A binder for this site has to cover exposed aromatic and aliphatic side chains while also accommodating the charged and polar groups among them. The target was the UPF0102 protein CRP01_20055 from Bacteroidota, and the starting design was a 73-residue minibinder that faced it with two helices.

Target sequence: MAHHQELGNWGESLAVSLLREKGWTVLETNWRYQRAEVDVIAMDGDILVFVEVKTRTSEYFGPPETFVTPQKEKLLVRAAHAYMQQIDHQWEIRFDVISVVSRSREDYEIRHLPDAFWPGSW

Starting binder: SEEEEKREVKKEIWLLRRQAIRLGKESEDARKVAMEALSILYETDDLEELKRKLKEVAEKLAKVIKEVEEANQ

Co-folded model of the target and the binder:
């Protein structure tokens, strides 16, 4: 093997590929602002989308809206506001989740959950 | 609790913003309402102030909706 990658890195590369296949424009990966990191920032047409990627080996978890903790929501909201100002985006934004459940390298499911949570911590 | 109530009020302001954004392609006043709603969500954390601003945004949006509907006759 020439290189080792964490499960998370693999899941994020799958997510980027999925979004590009949907015709989205990926603007950032692993974008950092203060203590926040946004896994993917992309454009779905005119909509600026902040995407959290969750990669797991099991489906034992709660509903999609609980994929992001309240503390994480606060950080994402702050990051989203900063990014909107940085690119002067004054139009619709959305917070999506992409869930990757891997049983093996060749056997995985990827789900795109649009509008998965809202910024209730603002 | 107060924190839960704040989340519900903020959710309503967020939903009004999304409605205003959809109208914003046709109406500059709708775009202004959407921008105001976002500003409120960023700057305001007092429950009573949030409630007051929600009512104001809702009233402004209702007026814009009527104007847009009349323009599209």
């Amino acid at each position: 093997m020439a290189h080792h990658q964490e499960l998370g890195n693999w899941g994020e590369s799958l997510a980027v590929s999925l979004l590009r296949e949907k015709g989205w424009t990926v603007l950032e990966t692993n974008w950092r602002y203060q203590r926040a990191e946004v896994d993917v920032i992309a454009m779905d047409g005119d909509i600026l989308v902040f995407v959290e990627v969750k990669t797991r080996t099991s489906e034992y978890f709660g509903p999609p809206e609980t994929f992001v903790t309240p503390q994480k929501e606060k950080l994402l909201v702050r990051a989203a506001h900063a990014y909107m100002q940085q690119i002067d985006h004054q139009w619709e934004i959305r917070f999506d989740v992409i869930s990757v459940v891997s049983r093996s390298r060749e056997d995985y499911e990827i789900r795109h959950l649009p509008d998965a949570f809202w910024p209730g911590s603002w | 609790s107060e924190e839960e109530e704040k989340r519900e009020v903020k959710k309503e302001i967020w939903l009004l913003r999304r409605q205003a954004i959809r109208l914003g392609k046709e109406s500059e006043d709708a775009r202004k309402v959407a921008m105001e709603a976002l500003s409120i969500l960023y700057e305001t954390d007092d429950l009573e102030e949030l409630k007051r601003k929600l009512k104001e945004v809702a009233e402004k949006l209702a007026k814009v909706i009527k104007e847009v509907e009349e323009a599209n006759q």

Every structure here was computed, and every gain, loss or lack of change is an estimate rather than a measurement. Each mutant was made from the best design so far, the incumbent, and compared with it.

## I21W

I21W, in helix 1, was predicted to bind worse. The binder's Ile21 had rested against target Trp91 and Glu92, and with tryptophan there the complex could not be modelled reliably. The indole may have been too bulky for that spot. The starting design remained the incumbent.

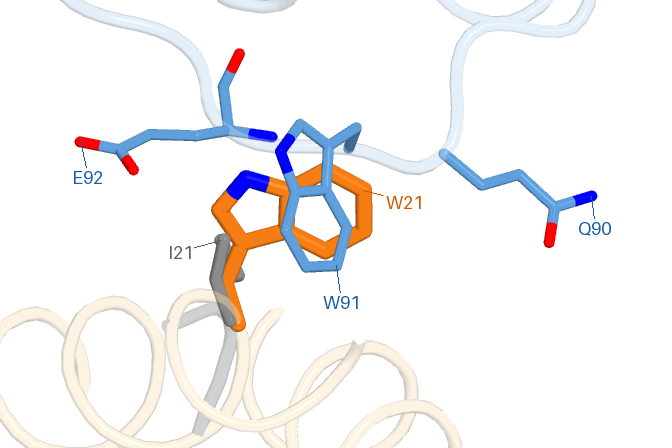
I21W laid onto the earlier pose, with the old side chain gray, the new one orange, and target Gln90, Trp91 and Glu92 blue. Each close-up shows one of several predicted models, with close polar atoms joined by dashes; the text follows the consensus of the predictions, so the two can differ.

## K11R+G24A+R31P+M35E

K11R+G24A+R31P+M35E was predicted to be advantageous and became the incumbent. In helix 1, Arg11 only grazed target Trp118 and Pro119, whereas lysine had lain against Trp118, and Ala24 added a methyl group against target Trp91. In helix 2, Pro31 met target Gln90 where arginine had met Trp91. Glu35 lay against target His81 and hydrogen-bonded to it and Gln85, replacing a methionine that hardly reached the target.

Elsewhere, binder Tyr42 gained a hydrogen bond to target His81, and binder Lys25 lost its salt bridge to target Asp46. No single substitution could be given the credit.

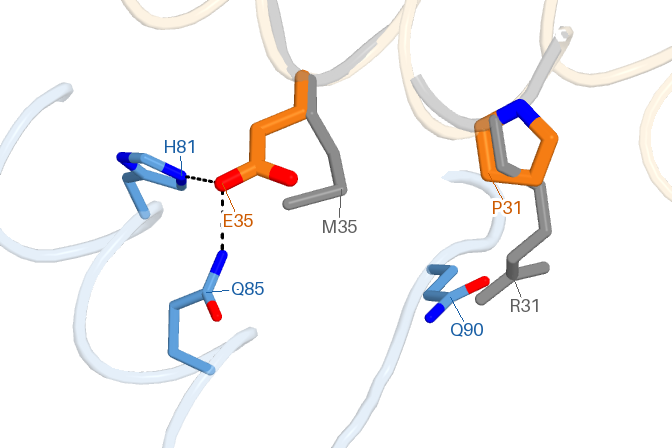
M35E and R31P near target His81, Gln85 and Gln90, with the old binder laid onto the new pose.

## R17F

R17F was predicted to boost binding greatly and was carried forward. Arginine at this helix 1 position had hydrogen-bonded to the backbone of target Trp91, while phenylalanine settled against target Met84 and Ile93. A nonpolar ring probably suited those greasy side chains better than a charged group did. Among other shifts, binder Arg22 gained a salt bridge to target Glu92, and binder Leu38 lost contact with target Met84.

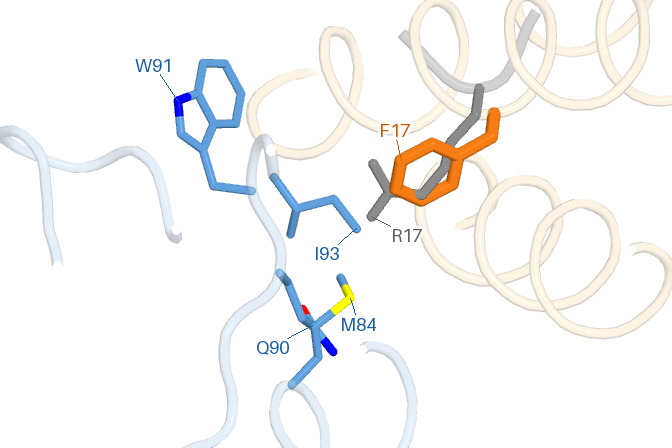
R17F with target Met84, Gln90, Trp91 and Ile93.

## R7G+K10H+L38E+D45N

This mutant, R7G+K10H+L38E+D45N, was predicted to be severely damaging and gave no dependable complex. In the incumbent, Lys10 in helix 1 and Asp45 in a loop had formed salt bridges with target Glu73 and Lys74, respectively. Binder Arg7 had touched target Gly120 and Trp122, and binder Leu38 had covered target Val77 and His81. Any of these losses could have mattered.

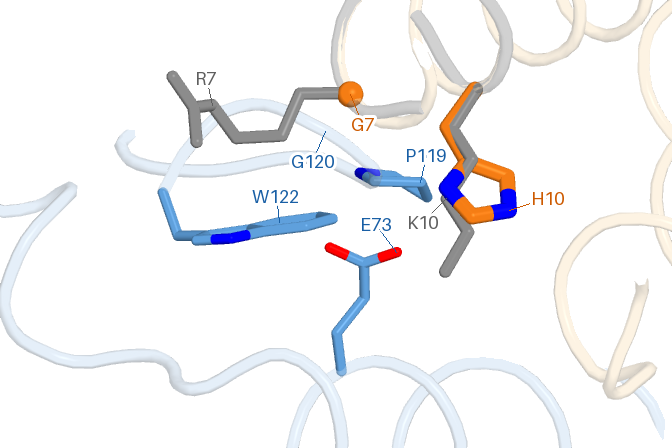
K10H and R7G on the earlier pose, near target Glu73, Pro119, Gly120 and Trp122.

## R7M

R7M was predicted to be tolerated, and the incumbent stayed. Methionine made no lasting contact, giving up the hold that this helix 1 arginine had on target Gly120 and Trp122. Those contacts apparently contributed little.

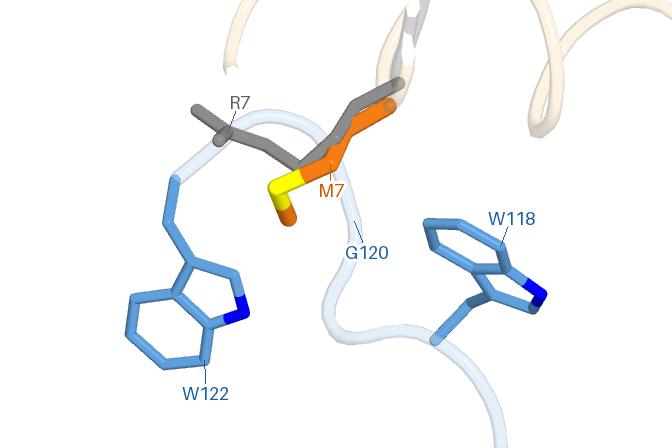
R7M beside target Trp118, Gly120 and Trp122.

## P31Q

With P31Q, the design was predicted to bind far worse. Proline had sat against target Gln90, which glutamine only brushed, and binder Phe17 lost its contact with target Met84. A flexible polar chain may have offered a poorer packing surface than the ring.

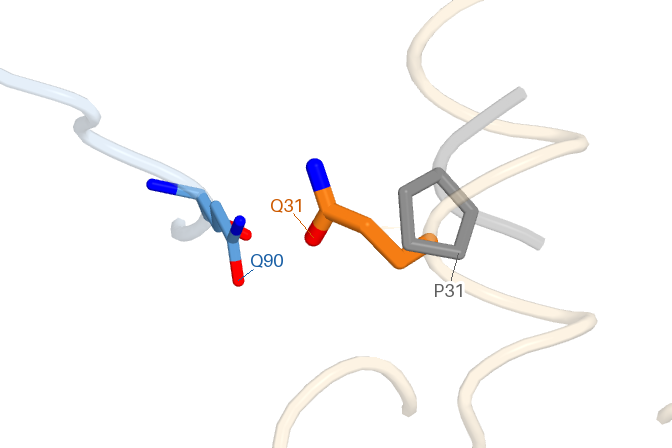
P31Q beside target Gln90.

## L41M

L41M, in helix 2, was predicted to diminish binding. Methionine kept leucine's contact with target Pro119 and also reached Val77, so the contacts did not explain the decline.

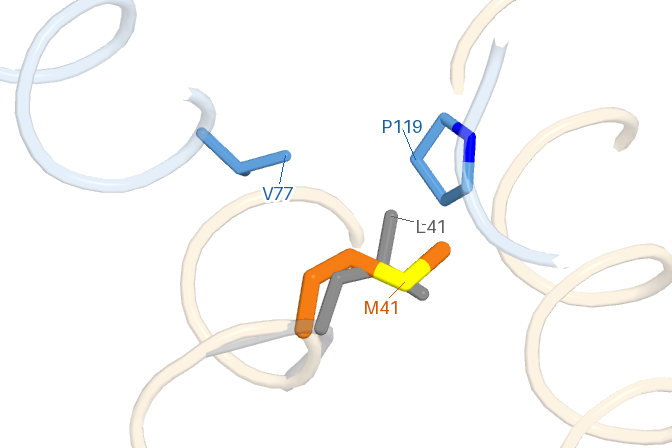
L41M with target Val77 and Pro119.

## L38Q

L38Q was predicted to be highly damaging. Leucine in helix 2 had lain against target Val77 and His81, and glutamine left the binder without a credible placement. The two side chains are similar in size, which suggested that the trouble was a polar amide on a largely nonpolar patch.

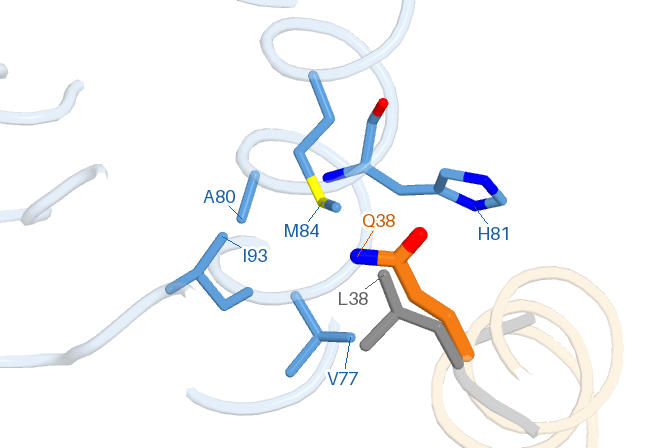
L38Q on the earlier pose, with target Val77, Ala80, His81, Met84 and Ile93.

## Y42F

The Y42F mutant was predicted to bind much worse. This helix 2 tyrosine had stretched across target Lys74, Val77, Arg78 and His81, hydrogen-bonding to the histidine. Phenylalanine lacks only the hydroxyl, so that bond may have been important, although the mutant's model was too uncertain to show what changed.

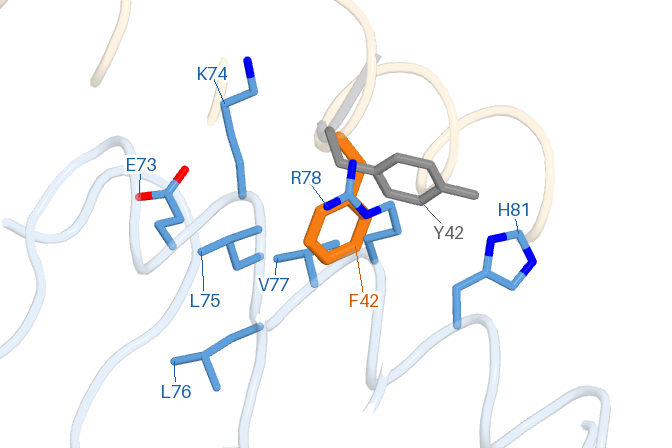
Y42F on the earlier pose, near target Lys74, Val77, Arg78 and His81.

## R11H+I21W+S39F

Together, R11H+I21W+S39F were predicted to diminish binding sharply, and no reliable arrangement emerged. Binder Arg11 and Ser39 had made only glancing contacts, whereas Ile21 had nestled against target Gln90, Trp91 and Glu92. Given its earlier result alone, I21W was the likeliest cause, though the others may have contributed.

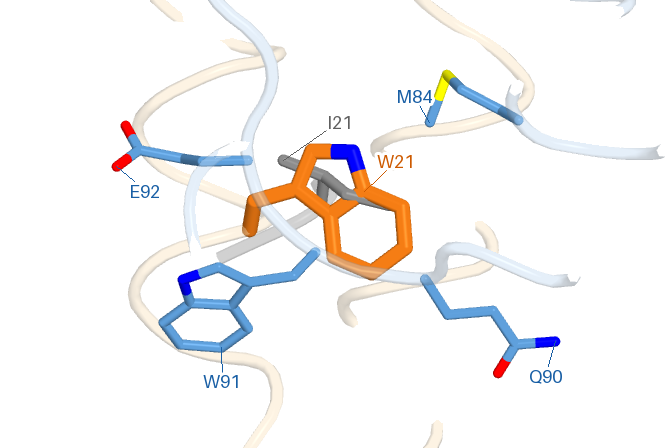
I21W with target Met84, Gln90, Trp91 and Glu92.

## F17M+K25V+P31N+Y42E

F17M+K25V+P31N+Y42E was predicted to be very damaging, leaving the binding mode unresolved. It removed the rings that had met target Met84 and Ile93 (binder Phe17), Gln90 (binder Pro31) and the helix around Val77 (binder Tyr42), along with the lysine beside target Trp91. The lost packing probably mattered, but the effects could not be separated.

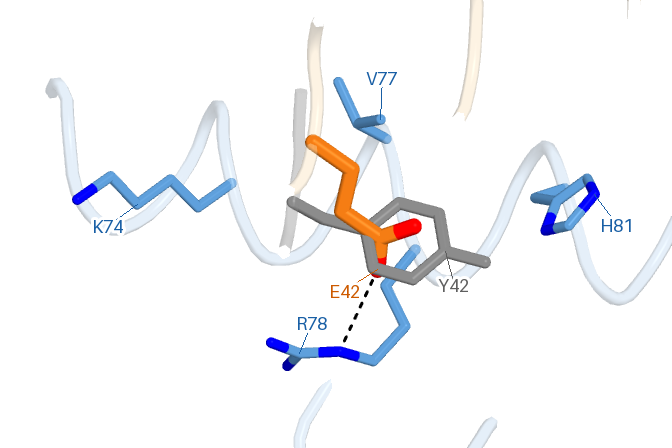
Y42E with target Lys74, Val77, Arg78 and His81.

## R18A

R18A, in helix 1, was predicted to bind far worse. Arginine had formed a salt bridge with target Asp115, and alanine, short and uncharged, made no persistent contact. That charge pair appeared to be an anchor of the interface.

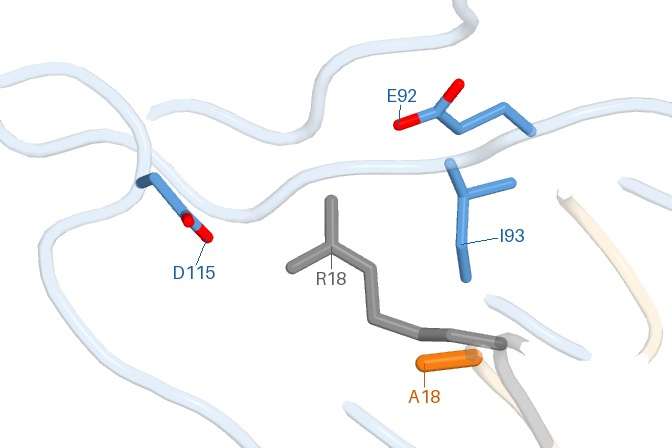
R18A near target Glu92, Ile93 and Asp115.

## L41F

L41F was predicted to leave binding about unchanged and was not kept. Like methionine, phenylalanine touched both target Val77 and Pro119. Binder Lys10 gained a contact with target Gly120, while binder Asp45 lost its salt bridge to target Lys74, so gains and losses may have cancelled.

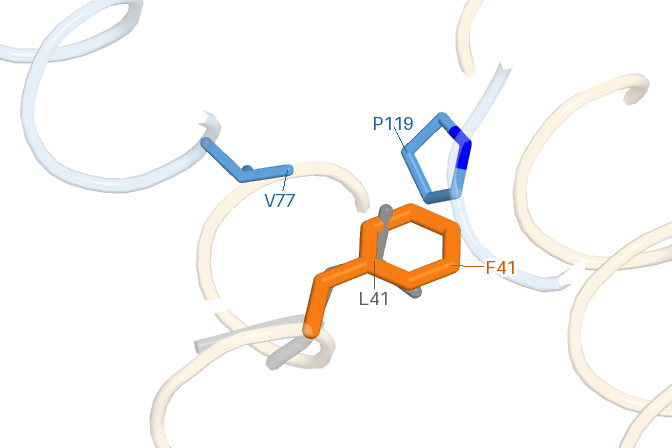
L41F with target Val77 and Pro119.

## R22Y

In helix 1, R22Y was predicted to be damaging. Tyrosine lay against target Trp91 and Glu92 and hydrogen-bonded to the glutamate, but arginine's salt bridge to it was gone. A positive charge seemed the better partner for this carboxylate.

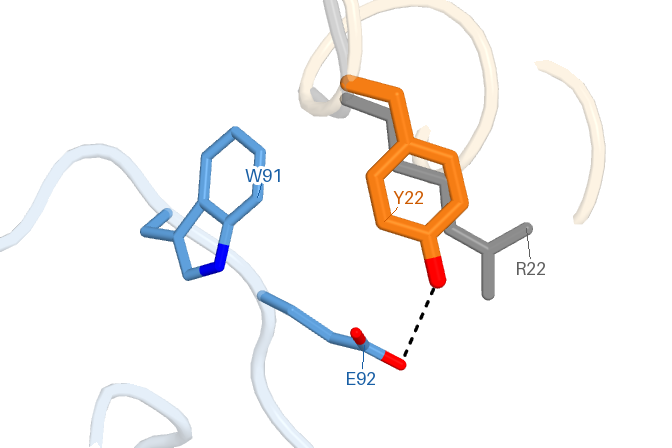
R22Y beside target Trp91 and Glu92.

## F17W

F17W was predicted to diminish binding. Tryptophan still touched target Ile93 but exchanged Met84 for Glu92, and a regained contact between binder Ala24 and target Trp91 did not compensate. The smaller ring probably fitted the nonpolar patch better.

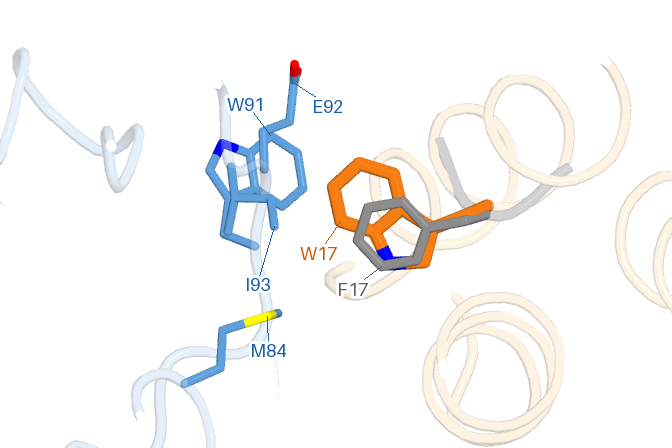
F17W with target Met84, Trp91, Glu92 and Ile93.

## K25R+L38Y+L41K

The K25R+L38Y+L41K mutant was predicted to bind much worse and could not be placed with any certainty. K25R preserved the charge beside target Trp91. The leucines that had covered target Val77, His81 and Pro119, however, became a bulky tyrosine and a charged lysine, plausibly the more disruptive changes.

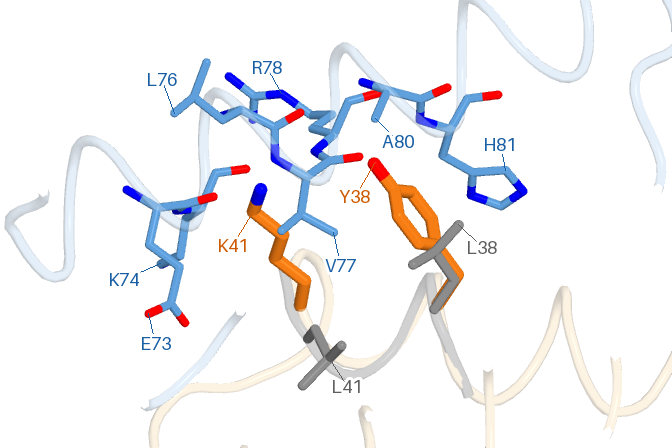
L41K and L38Y on the earlier pose, near target Lys74, Val77, Arg78 and His81.

## W14Y

W14Y was predicted to be damaging. The helix 1 tryptophan had spanned target Ile93, Phe95, Trp118 and Pro119, while tyrosine held only the last two, both loop residues. Its single ring was presumably too small to reach the strand residues as well.

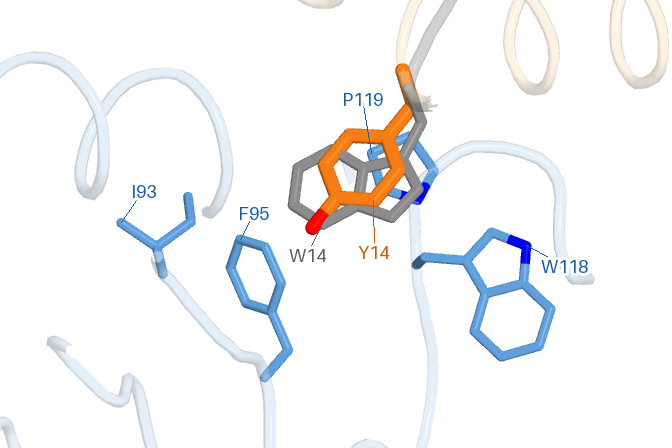
W14Y with target Ile93, Phe95, Trp118 and Pro119.

## K25R+P31Y+E35M

K25R+P31Y+E35M was predicted to bind better and became the incumbent. Binder Arg25 stayed against target Trp91 and restored the salt bridge to Asp46, while binder Tyr31 kept a ring on target Gln90. Binder Glu35 had by then touched only target His81. Methionine covered His81, Met84 and Gln85, with a backbone hydrogen bond to the histidine.

Binder Ile21 also reached target Met84, and binder Ala24 reached target Gln90. Both the charge pair and the broader packing may have helped, but no mutant isolated either.

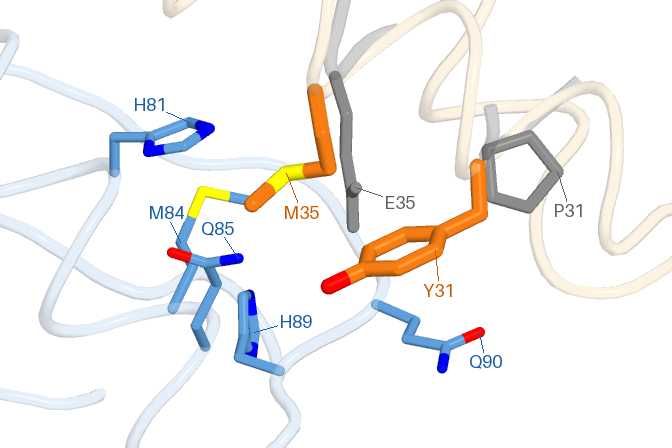
E35M and P31Y with target His81, Met84, Gln85, His89 and Gln90.

## R11I+R22E+L38D

R11I+R22E+L38D was predicted to diminish binding drastically, with no trustworthy complex. Binder Arg11 had been marginal, but R22E turned the partner of target Glu92 into a like charge, and L38D put a carboxylate where leucine had met target His81. Repulsion and lost nonpolar contact were both plausible causes.

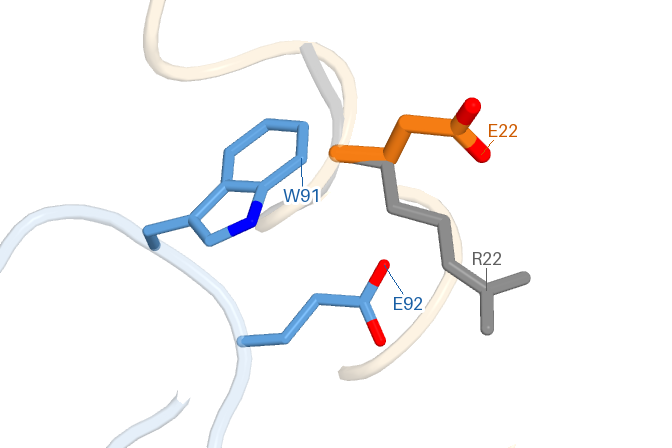
R22E on the earlier pose, beside target Trp91 and Glu92.

## The final design

The best design came from the K25R+P31Y+E35M mutant and was predicted to bind far better than the start, with a confidently modelled interface. Its net substitutions were K11R+R17F+G24A+K25R+R31Y, since position 35 had returned to methionine.

Final binder: SEEEEKREVKREIWLLFRQAIRLARESEDAYKVAMEALSILYETDDLEELKRKLKEVAEKLAKVIKEVEEANQ

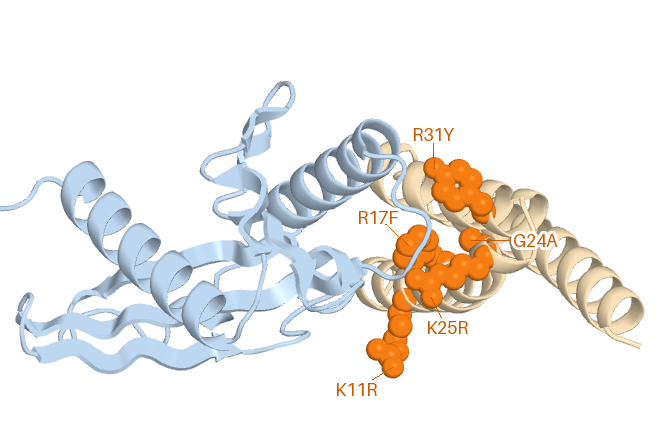
The final complex, with the target pale blue, the binder pale orange and side chains that differ from the start as orange spheres.

## What this target wants

The predictions favored a nonpolar center on binder helix 1: Trp14 across target Ile93, Phe95, Trp118 and Pro119, Phe17 on target Met84 and Ile93, and Ile21 against the loop around target Trp91. Around it, they favored arginines facing acids, with binder positions 18 and 22 paired to target Asp115 and Glu92. On helix 2, they favored Leu38 and Tyr42, hydroxyl included, against the target helix bearing His81. Binder Arg25 (facing target Asp46), Ala24, Tyr31 and Met35 were supported only in combinations.

The predictions argued against resizing the side chains at binder positions 14, 17 and 21, removing the charges at 18 and 22, or putting glutamine at 31 or 38. There was more latitude at position 7, which accepted methionine, and some at 41, which accepted phenylalanine but not methionine.